A methionine in a surface loop, flanked by a lysine and a glutamate, marks this binding site on the transcription elongation factor GreA. A helical minibinder of 85 residues lies across it, mainly using its third helix. All structures and binding effects here are computed rather than measured, so they may be mistaken.

Target sequence: MEKVPMTLRGEQMLRTELERLLKLRPQISEAIAEARELGDLKENAEYHAAREEQGICEAQIRDIEYKLSVAQVIDVTKMENTGKVIFGSTVTLIDVDTDEEKTYQIVGDDEADIKAGRISVSSPIARGLIGKMEGDEVAIQTPGGAKDFEIDRVEYI

Starting binder: SEELAAEVRELLEKFRELKEEAEGRSEELKRKIEEKIKQAEELLEEAEEVEEGSEEEEEARKEFSRLQVAFAEYFNESYLMRLNQ

The two are predicted to dock like this:
């Protein structure tokens, strides 16, 4: 089975949502049963709405269970920081031309949130950073062209 | 140390799985993983003998941590190869 990288935070968030959905499941079953007692299922809007909610809930459960089953959870906080950029690490970059500083954490595809500073491992920036060392100068392809950055700091936080 | 040995066994299993995944894709990545498997096997023998809390265990835990970093790096390399296919 081919695995997909995931942070410890990402795993916990999925397990929390899964728990919520599993608790929701019997409530939806009760709503279906109650709607059935109203009669004429063909014209019963409450019944059809409850069945739709059931389908959505079950699909979400299947999706989360699959993602967890293929996850390779990587927790950098348990590793000695050698300055190497790996999945889950937090990297502070300095644009060599402008001296602008930016900090990103490299996370799984489903965990990306650019406003929170989390970039996908598959993004062009992350691909250019993975395997590099603190202090390295790297050229990264951006929509505006190749830019040179210095890796100022690598943290396993 | 029984705890460290258990952790090394778990990591070793992960490396072996990654090696099987790399087979047929990249001989260079496979060879790098095989080197780490040998290092992990040696560390496991040491981990089973060192006393908990000793200086020897502390050094073994540093080597274990370096292997964890190597796993993360090689796993990501393998993953990114899959995305390019």
């Amino acid at each position: 089975m081919e695995k997909v990288p995931m942070t410890l935070r990402g795993e916990q968030m999925l397990r929390t949502e899964l728990e919520r959905l599993l608790k929701l499941r019997p409530q939806i079953s009760e709503a279906i049963a109650e709607a059935r007692e109203l009669g004429d299922l063909k014209e019963n809007a409450e019944y059809h709405a409850a069945r739709e909610e059931q389908g959505i809930c079950e699909a979400q459960i299947r999706d989360i269970e699959y993602k967890l089953s293929v996850a390779q959870v990587i927790d950098v906080t348990k590793m000695e920081n050698t300055g190497k950029v790996i999945f889950g690490s937090t990297v502070t970059l300095i644009d060599v031309d402008t001296d602008e500083e930016k900090t990103y954490q490299i996370v799984g595809d489903d965990e990306a949130d650019i406003k929170a500073g989390r970039i996908s491992v598959s993004s062009p920036i992350a691909r250019g950073l993975i395997g590099k060392m603190e202090g390295d100068e790297v050229a990264i392809q951006t929509p505006g062209g190749a830019k040179d950055f210095e890796i100022d700091r690598v943290e396993y936080i | 140390s029984e705890e460290l040995a258990a952790e090394v066994r778990e990591l070793l299993e992960k490396f072996r799985e990654l090696k099987e995944e790399a087979e047929g894709r990249s001989e260079e990545l496979k060879r790098k993983i095989e080197e780490k498997i040998k290092q992990a096997e040696e560390l496991l023998e040491e981990a089973e003998e060192v006393e908990e809390g000793s200086e020897e265990e502390e050094e073994a835990r540093k080597e274990f941590s370096r292997l964890q970093v190597a796993f993360a790096e090689y796993f990501n390399e393998s993953y990114l190869m899959r995305l390019n296919q």

Each step alters the parent sequence, the best binder so far. Residues belong to the binder unless assigned to GreA or the target.

## Step 1: Asparagine at 72

With p.Ala72Asn, predicted affinity falls. Ala72, in helix 3, rests against the target's Ile74 and Ile86. Asparagine keeps both contacts and adds a hydrogen bond to the backbone of GreA Phe87, but nearby Val69 loses GreA Lys84. The new bond may not repay that disturbance in this parent.

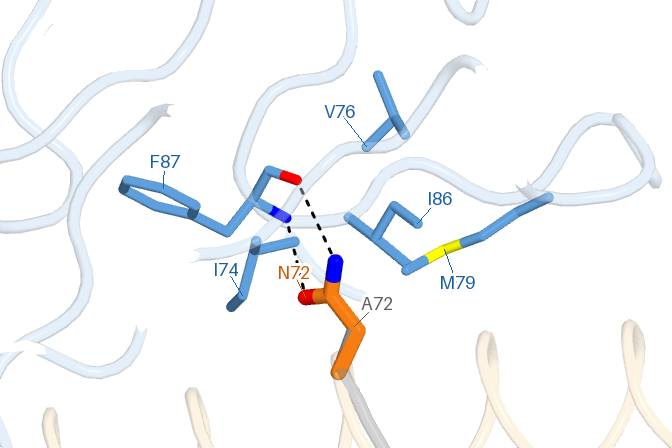
Binder p.Ala72Asn near GreA Ile74, Ile86 and Phe87, with the old side chain gray, the new one orange and target residues blue. Only one of the repeated predictions is pictured each time, with dashes for its possible hydrogen bonds; the description keeps to bonds found in a majority of the models.

## Step 2: Leucine at 72

The replacement p.Ala72Leu is predicted to bind far worse. Leucine touches both target isoleucines and reaches GreA Met79, which Val69 then loses. A hydrophobic side chain suits these neighbors chemically, so the difficulty is probably its bulk or shape.

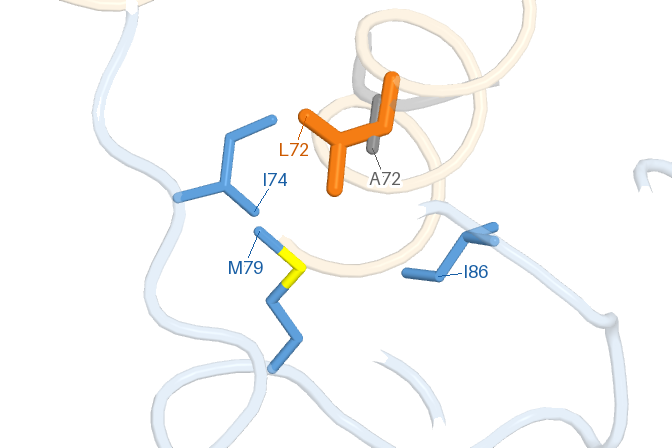
Binder p.Ala72Leu among GreA Ile74, Met79 and Ile86.

## Step 3: Positions 14 and 72

For p.Lys14Glu + p.Ala72Gly, the modelled interface deteriorates sharply. In helix 1, Glu14 hydrogen-bonds to GreA Gln72, which lysine only grazed. Gly72, however, loses both target isoleucines. Glycine also tends to destabilize helices, making it the likelier cause, though the pair is not separated.

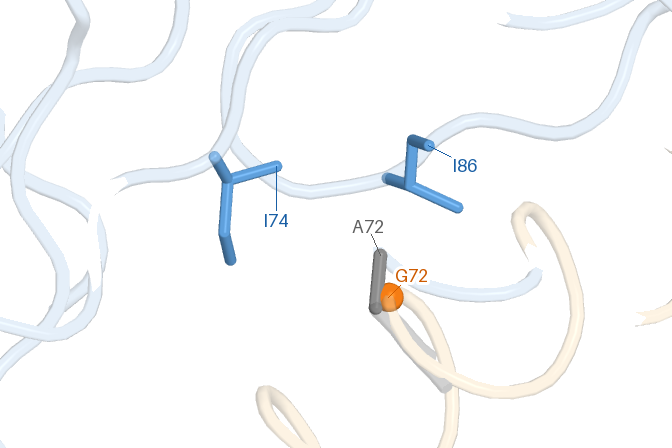
Binder p.Ala72Gly beside GreA Ile74 and Ile86.

## Step 4: Positions 68 and 69

Predicted affinity rises with p.Gln68Leu + p.Val69Asn. Both positions face GreA Met79 from helix 3. Leu68 keeps that contact and adds GreA Lys78, whose long hydrocarbon stem can suit a leucine. Asn69 gives up the target's Lys84 and Ile86 but hydrogen-bonds to the backbone of its Glu80.

Nearby, Ala72 trades GreA Ile86 for Met79, and Phe71 gains GreA Ile74, suggesting that the helix settles differently. Either replacement could be responsible, and both enter the parent sequence.

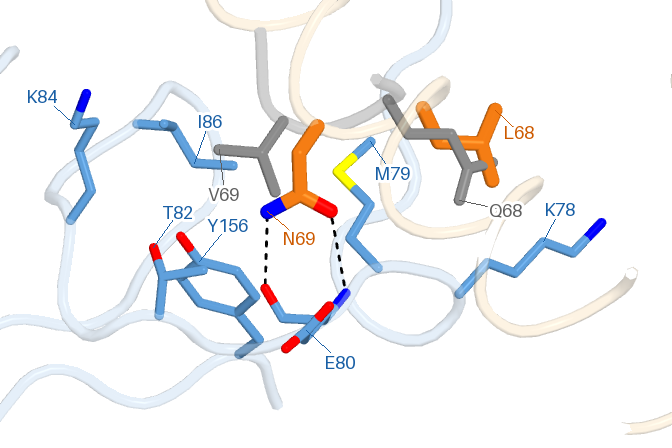
Binder p.Gln68Leu + p.Val69Asn near GreA Lys78, Met79, Glu80, Lys84 and Ile86.

## Step 5: Leucine at 25

Introducing p.Arg25Leu leaves predicted affinity about level. This loop position loses its salt bridge to GreA Glu2, as does Arg82, while Glu21 gains a hydrogen bond to the backbone of GreA Lys3. Charge pairs at the target's terminus may contribute little, or the new bond may compensate. The parent keeps Arg25.

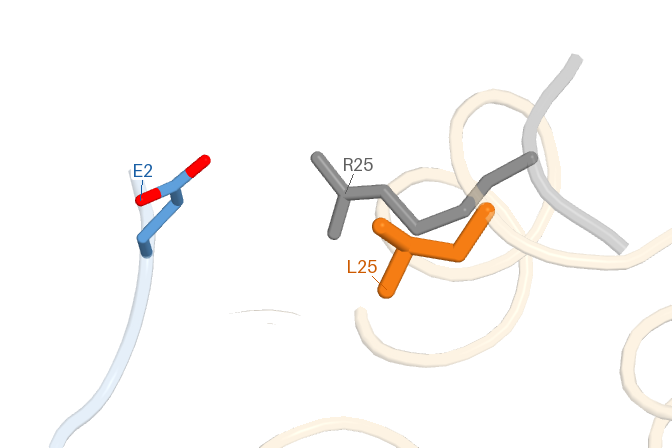
Binder p.Arg25Leu beside GreA Glu2.

## Step 6: Positions 14 and 68

The pair p.Lys14Leu + p.Leu68Lys is expected to hurt binding. Position 14 remains only marginally in touch with GreA Gln72. Lys68 hydrogen-bonds to the backbone of GreA Lys78 but leaves the target's Met79, as does Asn69. Uncovering the methionine and placing two positive charges together could both cost something.

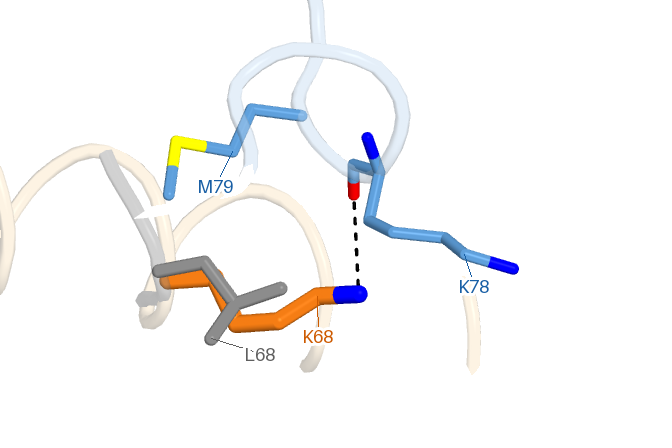
Binder p.Leu68Lys beside GreA Lys78 and Met79.

## Step 7: Positions 65 and 84

The modelled interface improves with p.Ser65Ala + p.Asn84Asp. Ala65 gives up serine's hydrogen bond to the backbone of GreA Lys78 but stays against the target's Met79, and alanine generally favors a helix. At the end of helix 3, Asp84 turns a hydrogen bond with GreA Arg127 into a salt bridge. Tyr79 also regains a hydrogen bond to GreA Asp109. The credit cannot be divided here, and both replacements are carried forward.

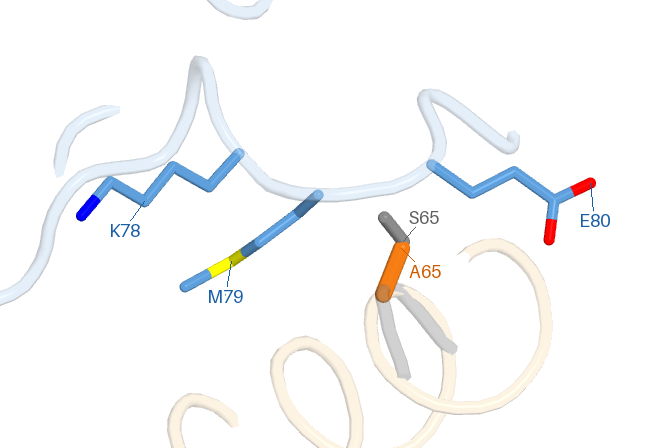
Binder p.Ser65Ala near GreA Lys78, Met79 and Glu80.

## Step 8: Positions 21 and 79

Combining p.Glu21Arg + p.Tyr79Leu causes a large fall in predicted affinity. Arg21 engages GreA Met1, which glutamate hardly reached. In helix 3, Tyr79 lies against the target's Val4, Pro5 and Val121 and hydrogen-bonds to its Asp109. Leucine, shorter and without a hydroxyl, keeps only the proline and Val121, which plausibly explains the decline.

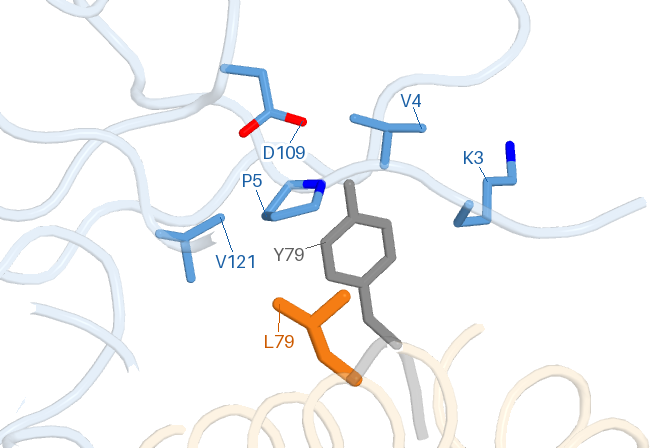
Binder p.Tyr79Leu among GreA Val4, Pro5, Asp109 and Val121.

## Step 9: Proline at 80

With p.Leu80Pro, the design is predicted to bind much worse. Leu80 only brushes the target's Val121 and Arg127, so little direct contact is lost. Proline, however, lacks the backbone hydrogen that a helix needs. Distortion of helix 3 would fit the distant losses, as Arg66 parts from GreA Glu80 and Asn69 from GreA Met79.

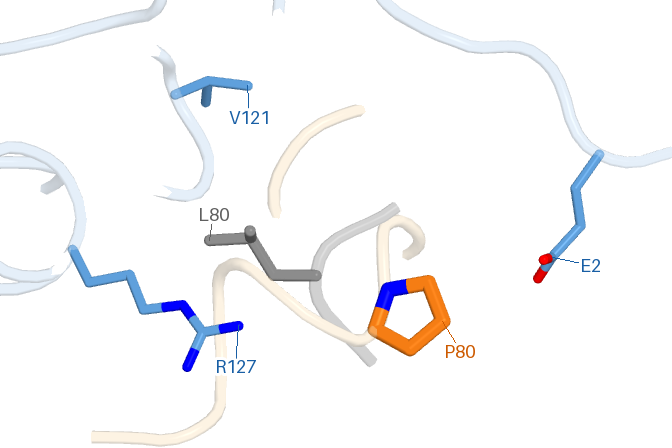
Binder p.Leu80Pro near GreA Val121 and Arg127.

## Step 10: Positions 68 and 71

Predicted affinity drops after p.Leu68Ala + p.Phe71Met. Ala68 still touches GreA Met79 but cannot reach the target's Lys78. Met71 keeps GreA Ile74 and loses GreA Gln72. Helix 1 picks up contacts through Glu7 and Lys14, but these apparently do not offset having smaller hydrophobic side chains on helix 3.

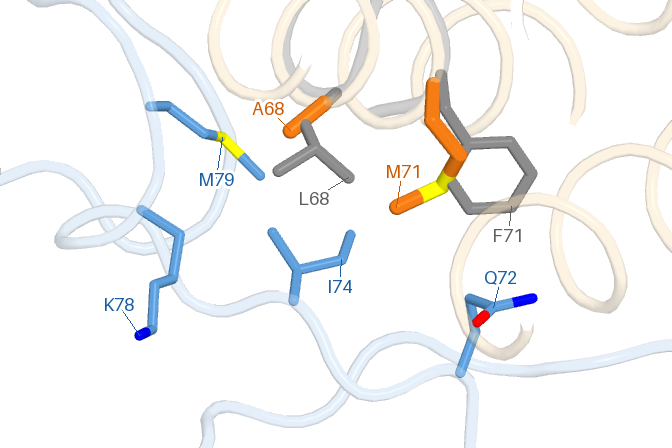
Binder p.Leu68Ala + p.Phe71Met near GreA Gln72, Ile74, Lys78 and Met79.

## Step 11: Returning to 72

In the current parent, p.Ala72Asn is expected to help binding. Alanine here touches the target's Ile74 and Met79. Asparagine adds its Ile86 and the hydrogen bond to its Phe87 backbone, while Asn76 gains GreA Pro5 and Phe87. Asn72 joins the parent sequence.

The same replacement was unfavorable in step 1. The intervening changes, perhaps especially at neighboring 68 and 69, seem to let the amide fit. A rejected replacement can be worth retesting once its surroundings change.

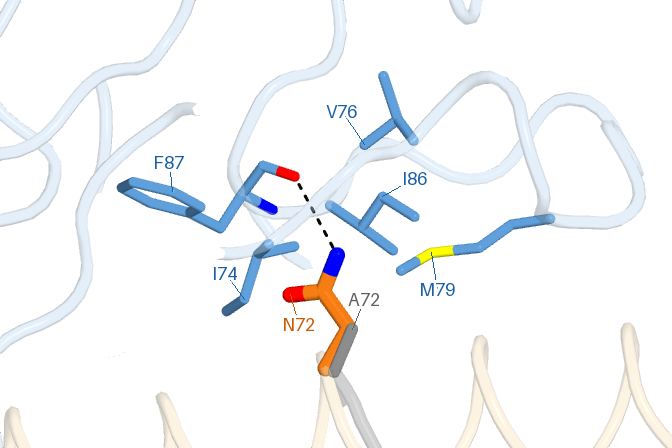
Binder p.Ala72Asn among GreA Ile74, Met79, Ile86 and Phe87.

## Step 12: Positions 69 and 76

Under p.Asn69Pro + p.Asn76Val, the modelled interface deteriorates badly. Pro69 loses the hydrogen bond to the backbone of GreA Glu80, and Val76, farther along helix 3, keeps GreA Phe87 but loses GreA Pro5. Ala65 and Arg66 also detach from the target's methionine loop, as might happen if proline bends the helix.

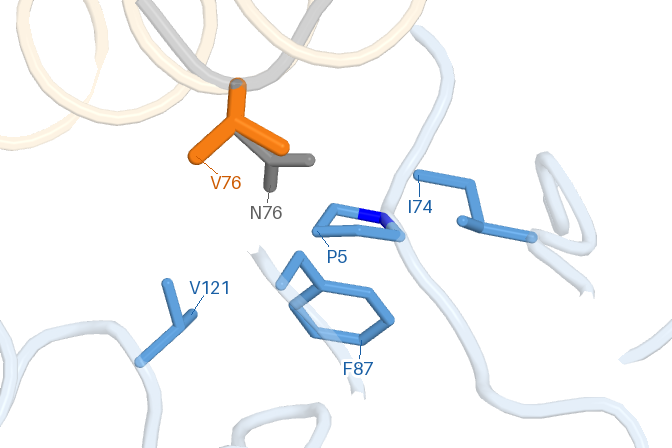
Binder p.Asn76Val near GreA Pro5 and Phe87.

## Step 13: Positions 72 and 76

The combination p.Asn72Ala + p.Asn76Val makes little difference to predicted affinity, and the parent stays. Ala72 loses GreA Ile86 and the backbone hydrogen bond, while Val76 again touches only GreA Phe87. The contacts do not explain why these losses are tolerated, though valine may compensate for alanine. Its tolerance here points to Pro69 as the main problem in step 12.

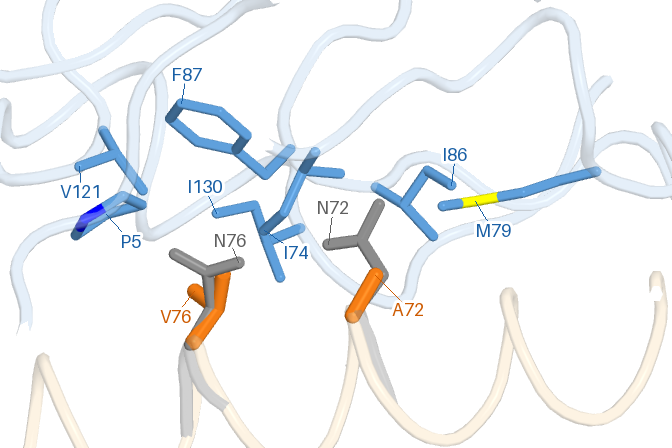
Binder p.Asn72Ala + p.Asn76Val near GreA Pro5, Ile74, Met79, Ile86 and Phe87.

## Step 14: Positions 69 and 84

A steep fall in predicted affinity follows p.Asn69Trp + p.Asp84Glu. Trp69 touches the target's Met79 and Lys84 but loses the backbone hydrogen bond, and Glu84 scarcely reaches GreA Arg127. Ala65 and Arg66 again leave the methionine loop, suggesting that the large ring pushes this end of the helix away.

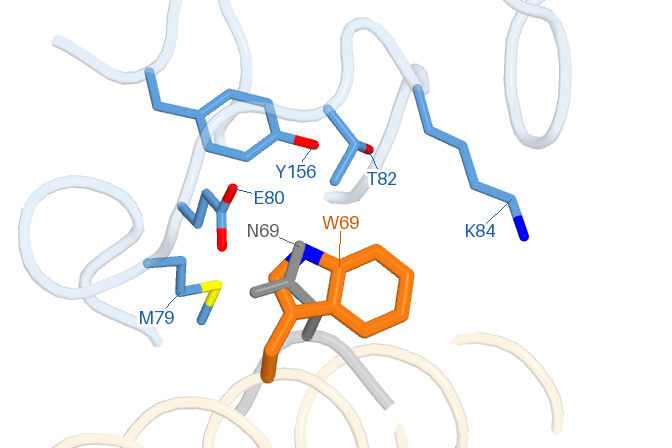
Binder p.Asn69Trp near GreA Met79, Glu80 and Lys84.

## Step 15: Positions 68 and 73

The design carrying p.Leu68Val + p.Glu73Gln is predicted to bind far worse. The shorter Val68 loses GreA Lys78 and almost loses GreA Met79. In the same helix, neutral Gln73 gives up glutamate's salt bridge to GreA Lys84 and its contact with GreA Ile86. Lost hydrophobic cover and lost charge pairing could each contribute.

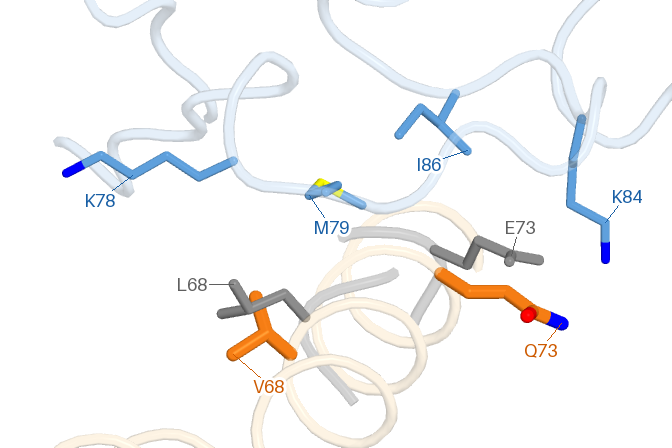
Binder p.Leu68Val + p.Glu73Gln near GreA Lys78, Met79, Lys84 and Ile86.

## Step 16: Arginine at 71

On its own, p.Phe71Arg is expected to hurt binding severely. Arginine keeps phenylalanine's contact with GreA Gln72 and adds a hydrogen bond, yet Ala65 and Arg66 lose their target partners. The aromatic ring may help seat the helix in a way that a flexible, charged side chain cannot.

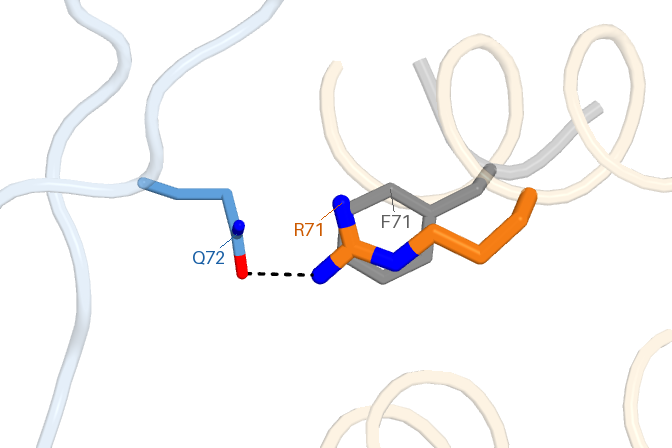
Binder p.Phe71Arg beside GreA Gln72.

## Step 17: Positions 80 and 84

Predicted affinity holds roughly steady with p.Leu80Tyr + p.Asp84Glu, and neither is kept. Where leucine touches GreA Ser122, Tyr80 reaches the target's Val121, Arg127 and Ile130 and hydrogen-bonds to the Val121 backbone. Asn76 loses its contacts, perhaps cancelling that gain. Glu84 retains the salt bridge to GreA Arg127, which makes Trp69 the likelier cause in step 14.

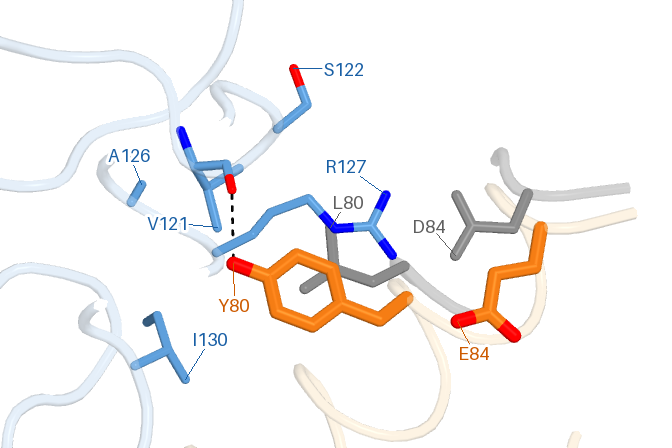
Binder p.Leu80Tyr + p.Asp84Glu near GreA Val121, Ser122, Arg127 and Ile130.

## Step 18: Glutamine at 84

After p.Asp84Gln, predicted affinity is essentially unchanged, so the parent remains. Glutamine loses the salt bridge to GreA Arg127 and finds no lasting partner. That charge pair therefore seems dispensable, hinting that Ala65 mattered more in step 7.

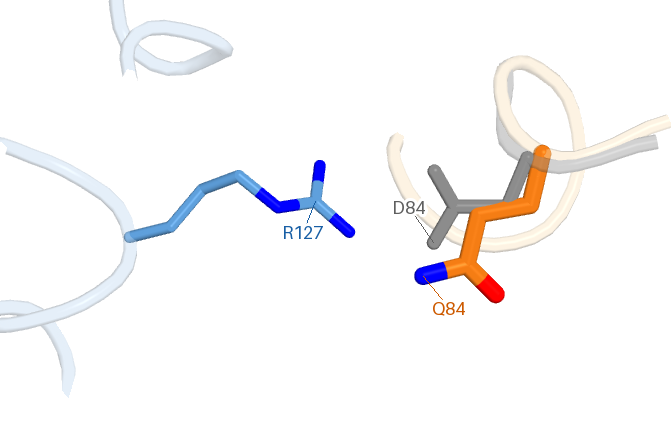
Binder p.Asp84Gln beside GreA Arg127.

## The resulting binder

The best design is the parent from step 11, carrying p.Ser65Ala + p.Gln68Leu + p.Val69Asn + p.Ala72Asn + p.Asn84Asp. It is predicted to bind far better than the start, and its interface is modelled with confidence.

Final binder: SEELAAEVRELLEKFRELKEEAEGRSEELKRKIEEKIKQAEELLEEAEEVEEGSEEEEEARKEFARLLNAFNEYFNESYLMRLDQ

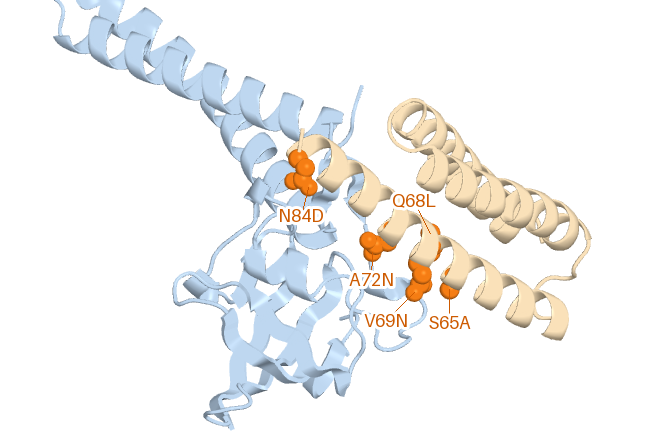
The final complex, with GreA pale blue, the binder pale orange and side chains that differ from the start as orange spheres.

## What GreA wants from a binder

The predictions favor an unbroken helix that surrounds the target's Met79 with a small residue at 65, leucine at 68 and asparagine at 69. Position 72 suits a compact side chain, either alanine or, with suitable neighbors, an asparagine that reaches the target backbone. Glu73 pairs with GreA Lys84, although its contribution is not isolated.

Aromatic residues are favored at 71, against GreA Gln72, and at 79, where tyrosine combines hydrophobic packing with a hydrogen bond to GreA Asp109. Phe75 and Arg82 contact the target's N-terminal stretch but are untested. Positions 25 and 84 appear permissive, as do 76 and 80 in some combinations.

The models argue against proline within helix 3, glycine or leucine at 72, tryptophan at 69, arginine at 71, and a shorter or charged residue at 68, though several of these appear only in paired replacements. An extra hydrogen bond seems worthwhile only when the surrounding packing survives.